Design review of a minibinder against a bacterial CMP/dCMP-type deaminase domain-containing protein

The binder covers a surface made of helices, strands and loops on a bacterial CMP/dCMP-type deaminase domain-containing protein. Arginines and lysines are plentiful there, interspersed with nonpolar side chains and exposed backbone.

Target sequence: MRRLIDFTARSMRTDRPVPFGCAIYYEKTGKLLVQALNAVVREHDPSSHAEVKAIRLATRRLKQLSLAGYTLYTTCEPCPMCMSAALWTGLDRVVYGATIEQCNRHCRQIQISAREVANRSDMVCEVDGPLLGEECYKLFTHPNMLRAFRDWPTRRRGSRKTG

Starting sequence of the 65-residue helical minibinder: NLVDEVEAVKAEFRKNPTEETQKKIQELKEKIEAELDKEGDEDDADDLYFLLFEVEELIDKAKRR

The two are predicted to dock like this:
Amino acid sequence: MRRLIDFTARSMRTDRPVPFGCAIYYEKTGKLLVQALNAVVREHDPSSHAEVKAIRLATRRLKQLSLAGYTLYTTCEPCPMCMSAALWTGLDRVVYGATIEQCNRHCRQIQISAREVANRSDMVCEVDGPLLGEECYKLFTHPNMLRAFRDWPTRRRGSRKTG
Amino acid sequence: NLVDEVEAVKAEFRKNPTEETQKKIQELKEKIEAELDKEGDEDDADDLYFLLFEVEELIDKAKRR
């Protein structure tokens, strides 16, 4: 998780910082398979969350549909779309940092937990977290990120400018 | 080296982006992806994934022009 936090934090010095990073590791060796950052804006694709992008990169690199034996790390608890995508791959484990509730303070979230999504499926995937939750949450409260949230597609409406 | 190539394309994009610039950006993305497909040195992996992020941002900025 700490390596992913540091990777994601590098975006804070760019024109489009993002607090959402994802990494997928082969569990037996601990070897990194892929890393990705949220690409919703730059790909014009509302489904291109860090987790979905990482999964797409991983399955293309392996040239297979299955990610059995792999663990997915993500800086924010996966939304129902992302957790469902993880389930379709057969990932052994999902480990998240910040919670949906914490992320919801800055941008709107579908308030269904990753564990609830996993528990409603016969596809087995362990959901672990929070791991380094407060350090992951600092990605959301970074000054450059707070500024970037003003233009975020799902920003909190209570934070809009007053006329 | 890929870092130098990305910096050169960023500089070209700031001056006067063309269709040729967009082709260079796309080719550079493919080069980065090919390096990532190798069973790579983990020390370089984070840098390569960050270069990929930067190149994808350039592709989007080119489309918005």

The structures and outcomes described here are all computed predictions, and none is an experimental finding.

At the start, most contacts come from the binder's third helix. Its Tyr49, Phe50 and Phe53 lie across a patch that includes the target's Phe7, Val34 and Leu37. On either side, the binder's Asp46, Asp47, Glu56, Glu57 and Asp60 form salt bridges with basic target residues. Each variant is made from the best design so far and compared with it, and its edits carry forward only if it ranks higher.

The first variant, D46K, ranks far lower than the starting design. The binder's Asp46 forms a salt bridge with the target's Arg3 and a hydrogen bond to its Gln35, whereas the lysine variant cannot be placed reliably on the target. A likely reason is that the edit puts a positive charge beside an arginine, turning attraction into repulsion.

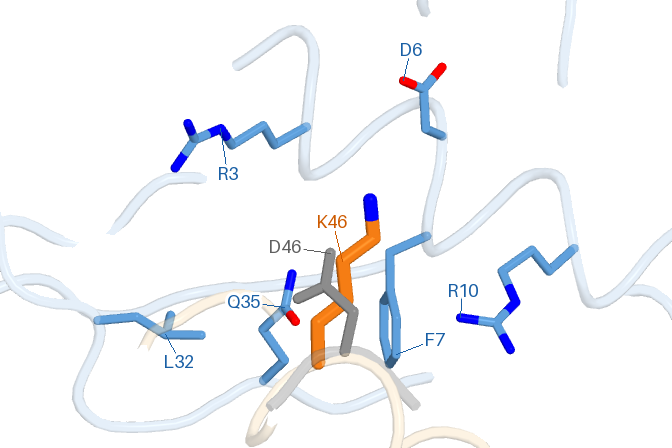
D46K is shown with the old side chain in gray, the new one in orange and target residues, including Arg3, Arg10 and Gln35, in blue. These views use one predicted model apiece and draw its polar contacts as dashes; a bond that most other predictions lack is treated as absent in the text.

With Q26I and K63Q together, the design ranks higher, and both edits stay. Binder position 26 makes no lasting target contact before or after, and Gln63 only grazes the target's His44. Elsewhere, the backbone of binder Leu36 gains a hydrogen bond to target Arg61, while binder Glu42 loses one to the backbone of target Leu32. These small changes do not explain the gain.

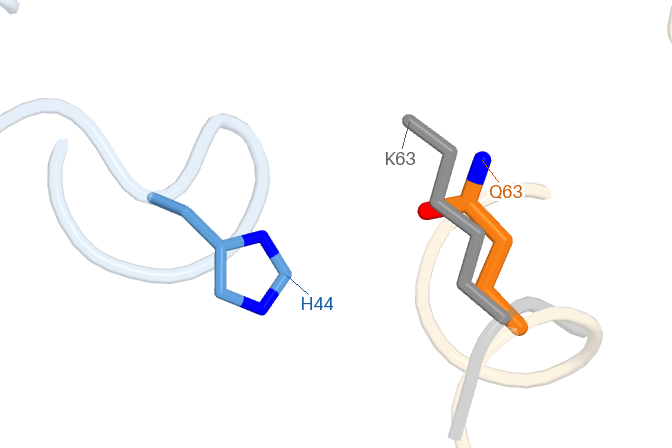
K63Q is shown beside the target's His44.

Y49S ranks far lower. The binder's Tyr49 rests against the target's Phe7, Val34 and Gln35, and hydrogen bonds to its Arg61 and the backbone of its Leu33. With serine, no dependable binding arrangement emerges. Serine keeps a hydroxyl, but probably cannot reach those partners or cover the surface beneath the ring.

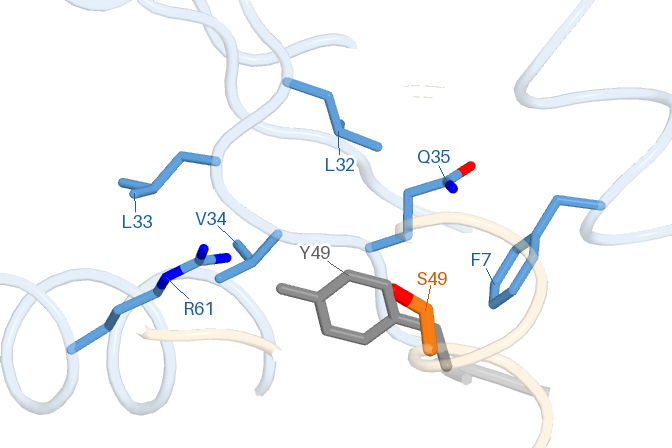
Y49S appears among target residues including Phe7, Leu33, Val34, Gln35 and Arg61.

The neighbouring edit, F50N, also ranks far lower. The binder's Phe50 nestles against the target's Phe7, Arg10 and Ser11, and with asparagine the binder's placement becomes uncertain. A small polar amide is presumably a poor substitute for a ring that can sit against both another aromatic and the hydrocarbon stem of an arginine.

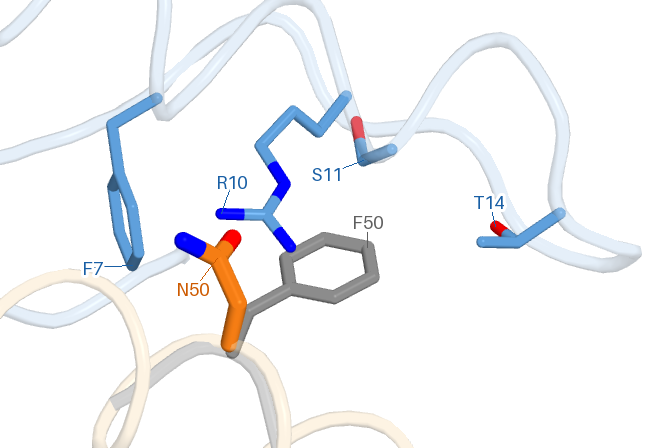
F50N is laid onto the earlier design's pose, beside the target's Phe7, Arg10, Ser11 and Thr14.

R64S leaves the ranking about the same and is not kept. The binder's Arg64 hydrogen bonds to the target's His44 but also lies near the positive charge of its Arg16. Serine makes no persistent contact, so the loss of a favorable interaction may offset the relief of an unfavorable one.

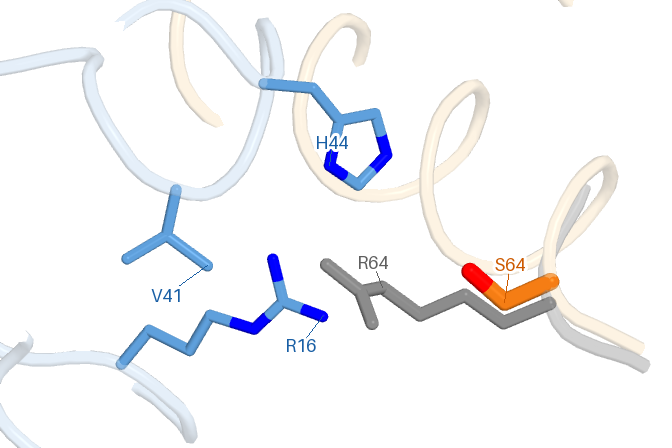
R64S is drawn with the target's Arg16, Val41 and His44.

A variant pairing G40Q with E57Y ranks far lower. Gly40, in a binder loop, only brushes target Arg61, while the binder's Glu57 lies against the target's Arg16 and Arg42 and forms salt bridges with them. The variant has no trustworthy predicted placement. Removing the acid between these arginines is the more plausible cause, though neither edit is tested alone.

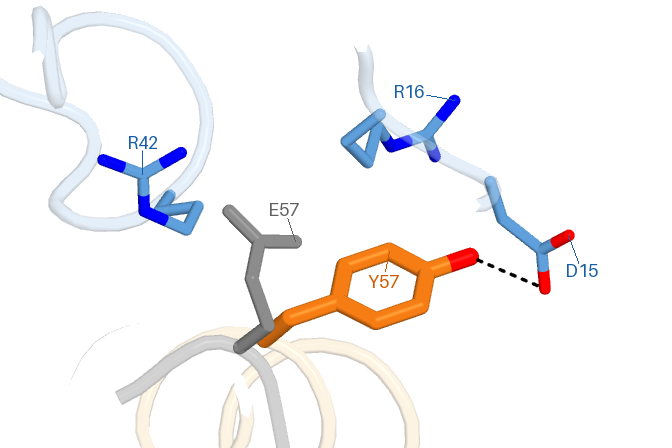
E57Y is shown with the target's Asp15, Arg16 and Arg42.

Combining F53L and D60Q sends the design far lower in the ranking. The binder's Phe53 contacts the target's Ser11, Leu37 and Arg42, and binder Asp60 pairs with target Arg16 while leaning on Arg42. After the edits, the prediction cannot settle on a complex. The smaller side chain at 53, the missing charge at 60, or both could be responsible.

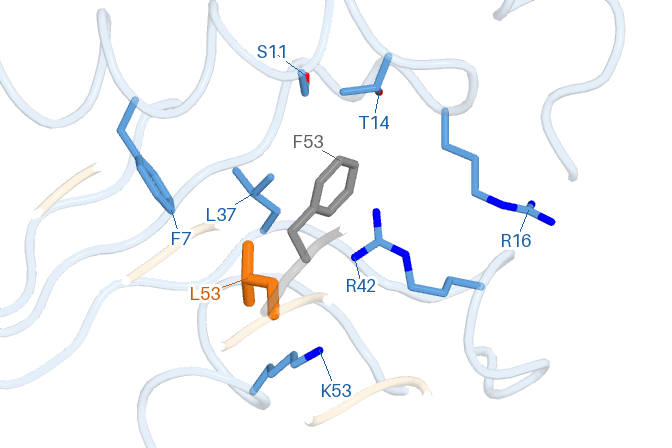
F53L appears among target residues including Ser11, Leu37 and Arg42.

The variant carrying G40D and F53W ranks lower. The binder's new Asp40 forms a salt bridge with target Lys31. Tryptophan keeps the contacts of Phe53, reaches target Val18 and hydrogen bonds to the backbone of target Asn38, while binder Glu42 engages target Arg3. However, salt bridges from binder Glu56 to target Arg42 and from binder Asp60 to target Arg16 disappear. The larger ring may disturb its charged neighbours, although its effect is not isolated.

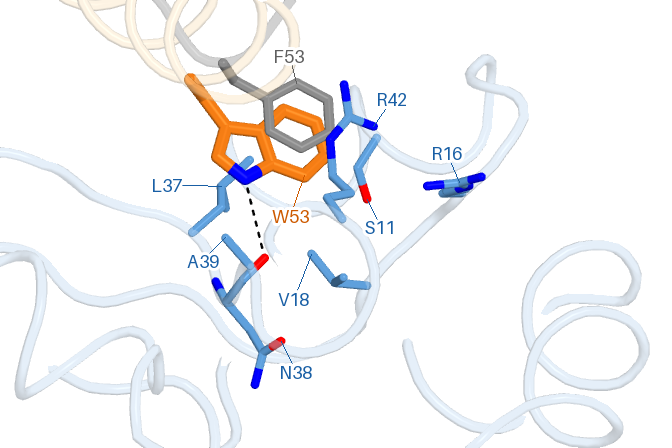
F53W is drawn with target residues including Val18, Leu37, Asn38 and Arg42.

With D46T and D60F, the design ranks far lower. The edits remove binder aspartates that pair with the target's Arg3 and Arg16, respectively, and the resulting complex is too uncertain for new contacts to be read. Losing charge pairs toward both ends of the helix may be too costly, but the variant does not separate the edits.

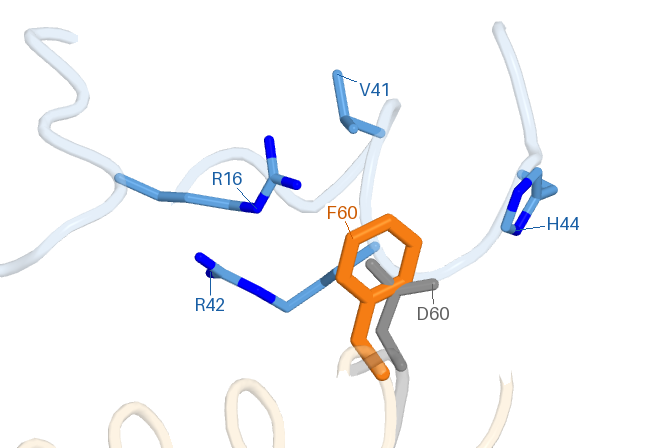
D60F is shown beside the target's Arg16, Val41, Arg42 and His44.

G40D, A45L and D60Y together rank higher, giving a new best design so far. The binder's Asp40 only skims target Lys31, while Leu45 settles against target Leu32, which alanine hardly reaches. Tyr60 gives up the salt bridge to target Arg16 and lies across the target's Val41, Arg42 and His44. The binder's Glu42 and Asp43 also gain salt bridges with target Arg3. Broader nonpolar contact and these charge pairs plausibly help, but no single edit can take the credit.

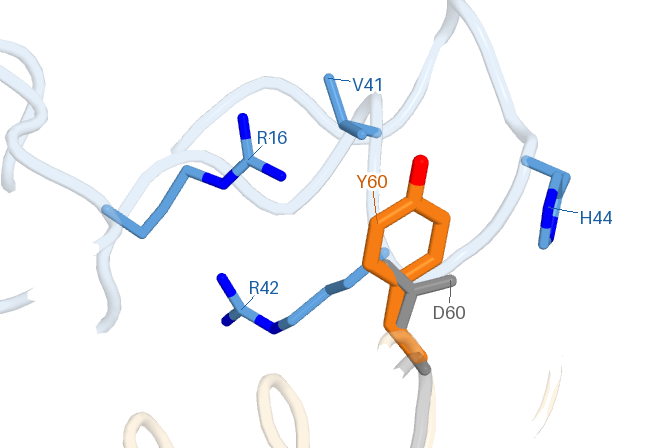
D60Y is shown beside the target's Arg16, Val41, Arg42 and His44.

After L36M and E42D, the ranking is essentially unchanged, and neither edit is retained. Binder position 36 hydrogen bonds to target Arg61 through its backbone with either side chain. The shorter Asp42 leaves target Arg3 for contact with target Lys31 and a hydrogen bond to the backbone of Leu32 beside it, while binder Asp46 switches its salt bridge from Arg3 to target Arg10. The exchanges seem to balance.

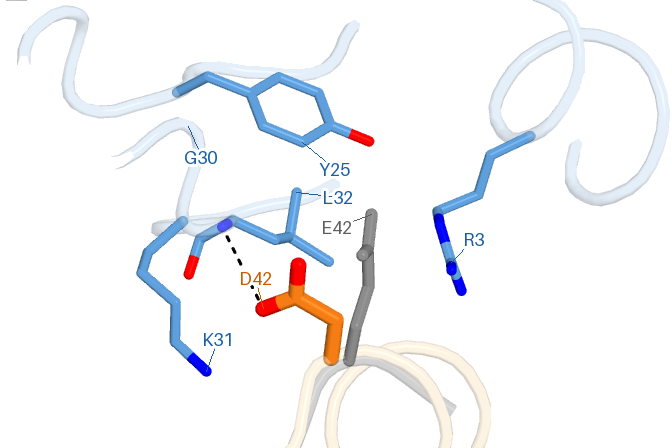
E42D appears with target residues including Arg3, Lys31 and Leu32.

The combination of L36F, F53L and E56D ranks far lower. Phe36 loses the backbone hydrogen bond to target Arg61. Leu53 makes only glancing contact with the target's Leu37 and Arg42, and Asp56 keeps the salt bridge to Arg42 but loses that to target Lys53. The binder's Tyr49 also trades its contacts with target residues 33 to 35 for others farther along. Both variants containing F53L fall sharply, suggesting that leucine underfills this site, though each carries other edits.

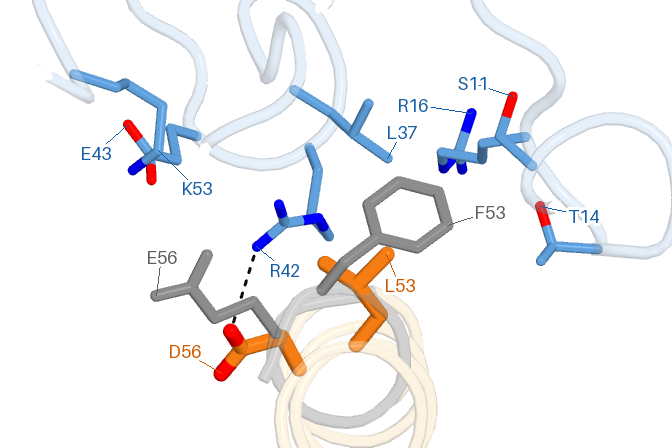
F53L and E56D are drawn with target residues including Leu37, Arg42, Glu43 and Lys53.

On its own, D46T ranks higher and is carried forward. Threonine gives up the salt bridge to target Arg3, keeps the hydrogen bond to target Gln35, and fits against Gln35 and the target's Phe7. Binder Glu42 gains contact with target Tyr25, while binder Tyr49 loses its hydrogen bond to target Arg61. Threonine's methyl group probably suits this partly nonpolar spot, and the charge may be dispensable now that other acids engage Arg3. The earlier fall with D46T could therefore reflect D60F or the different background.

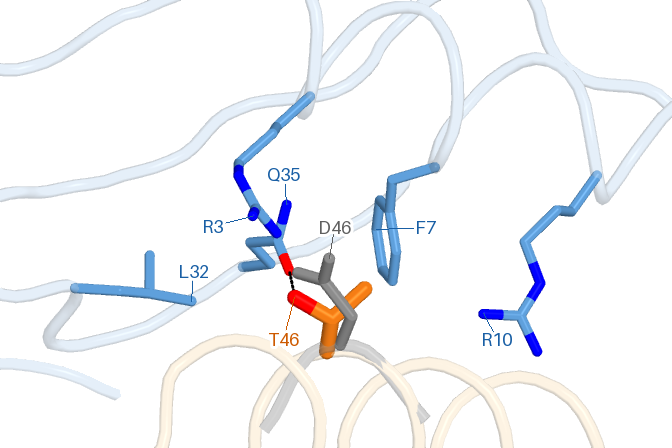
D46T is shown among target residues including Arg3, Phe7 and Gln35.

Adding E19D and R64N moves the design higher in the ranking, and both are kept. Binder position 19 has no stable target contact with either acid. Arg64 has none at this stage, and Asn64 only just meets target His44. The hydrogen bond from binder Tyr49 to target Arg61 returns, but the edited residues' own contacts offer no clear explanation.

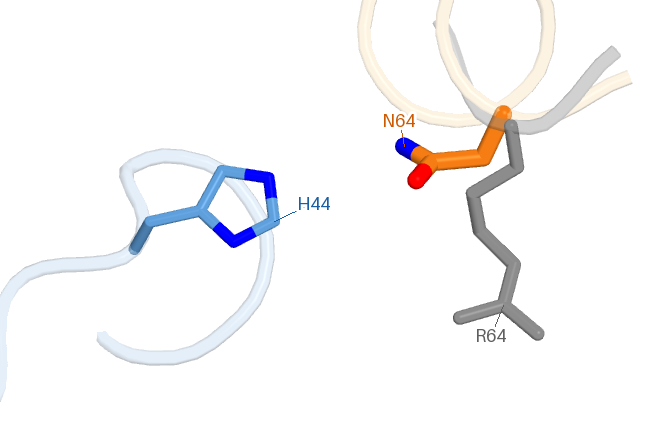
R64N is drawn beside the target's His44.

T21V with E42A ranks about level with the best design so far, which stays as it is. Binder position 21 does not engage the target. Ala42 loses the salt bridge to target Arg3 and the hydrogen bond to target Tyr25, but still touches target Leu32. Its backbone and binder Thr46 now hydrogen bond to Arg3, which may compensate, although binder Tyr49 again releases target Arg61.

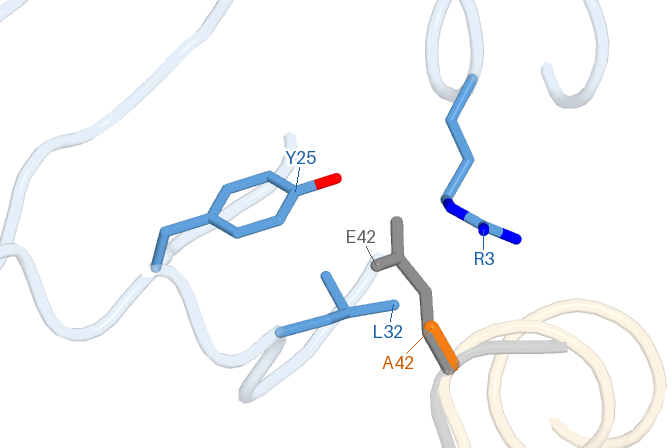
E42A appears with the target's Arg3, Tyr25 and Leu32.

A variant with L36Y, Y49D and E56Q ranks far lower. The binder shifts on the target, and its Tyr36 takes over the hydrogen bond to the backbone of target Leu33. Asp49 still meets the target's Phe7 and Gln35 but loses its Val34, Leu57 and Arg61. Gln56 gives up the salt bridges to the target's Arg42 and Lys53. Losing both the ring and the charge probably outweighs what Tyr36 adds, though their shares cannot be separated.

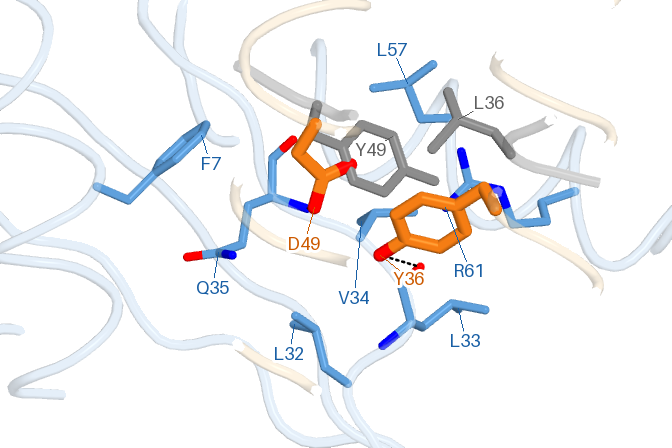
Y49D and L36Y are shown with target residues including Phe7, Leu33, Gln35 and Arg61.

The best design overall is the one reached with E19D and R64N, which also carries Q26I, G40D, A45L, D46T, D60Y and K63Q. It ranks far higher than the start, and its interface is predicted with confidence.

Final sequence: NLVDEVEAVKAEFRKNPTDETQKKIIELKEKIEAELDKEDDEDDLTDLYFLLFEVEELIYKAQNR

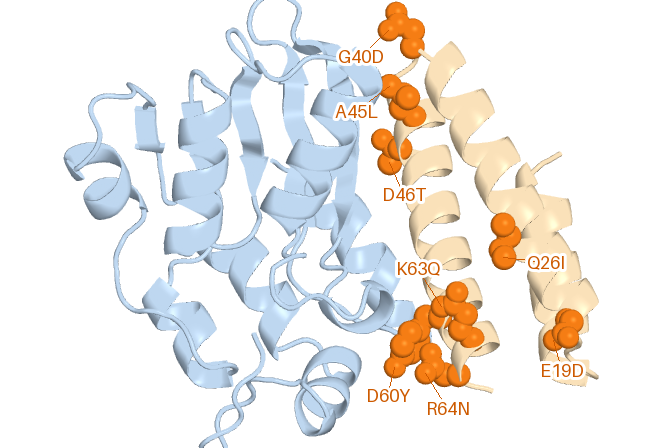
The whole final complex shows the target in pale blue, the binder in pale orange and side chains that differ from the start as orange spheres.

Against this target, the predictions favor a helix with an aromatic centre and acidic flanks. Single edits give the clearest support for the binder's Tyr49 and Phe50, which both meet target Phe7, with the tyrosine also hydrogen bonding to exposed strand backbone. Phenylalanine appears preferable to leucine or tryptophan at binder position 53, on evidence from combined edits. Threonine is favored at 46 in a design where nearby acids engage target Arg3, and Leu45 and Tyr60 extend the nonpolar contact as part of a group with Asp40.

The favored design keeps binder Asp47 facing target Arg10, and Glu56 and Glu57 facing the target's Arg16, Arg42 and Lys53, while binder positions 42 and 64 are more tolerant. The predictions argue against a positive charge at 46, small polar side chains at 49 or 50 and, less directly, shortening or neutralizing Glu56 or replacing the acid at 57.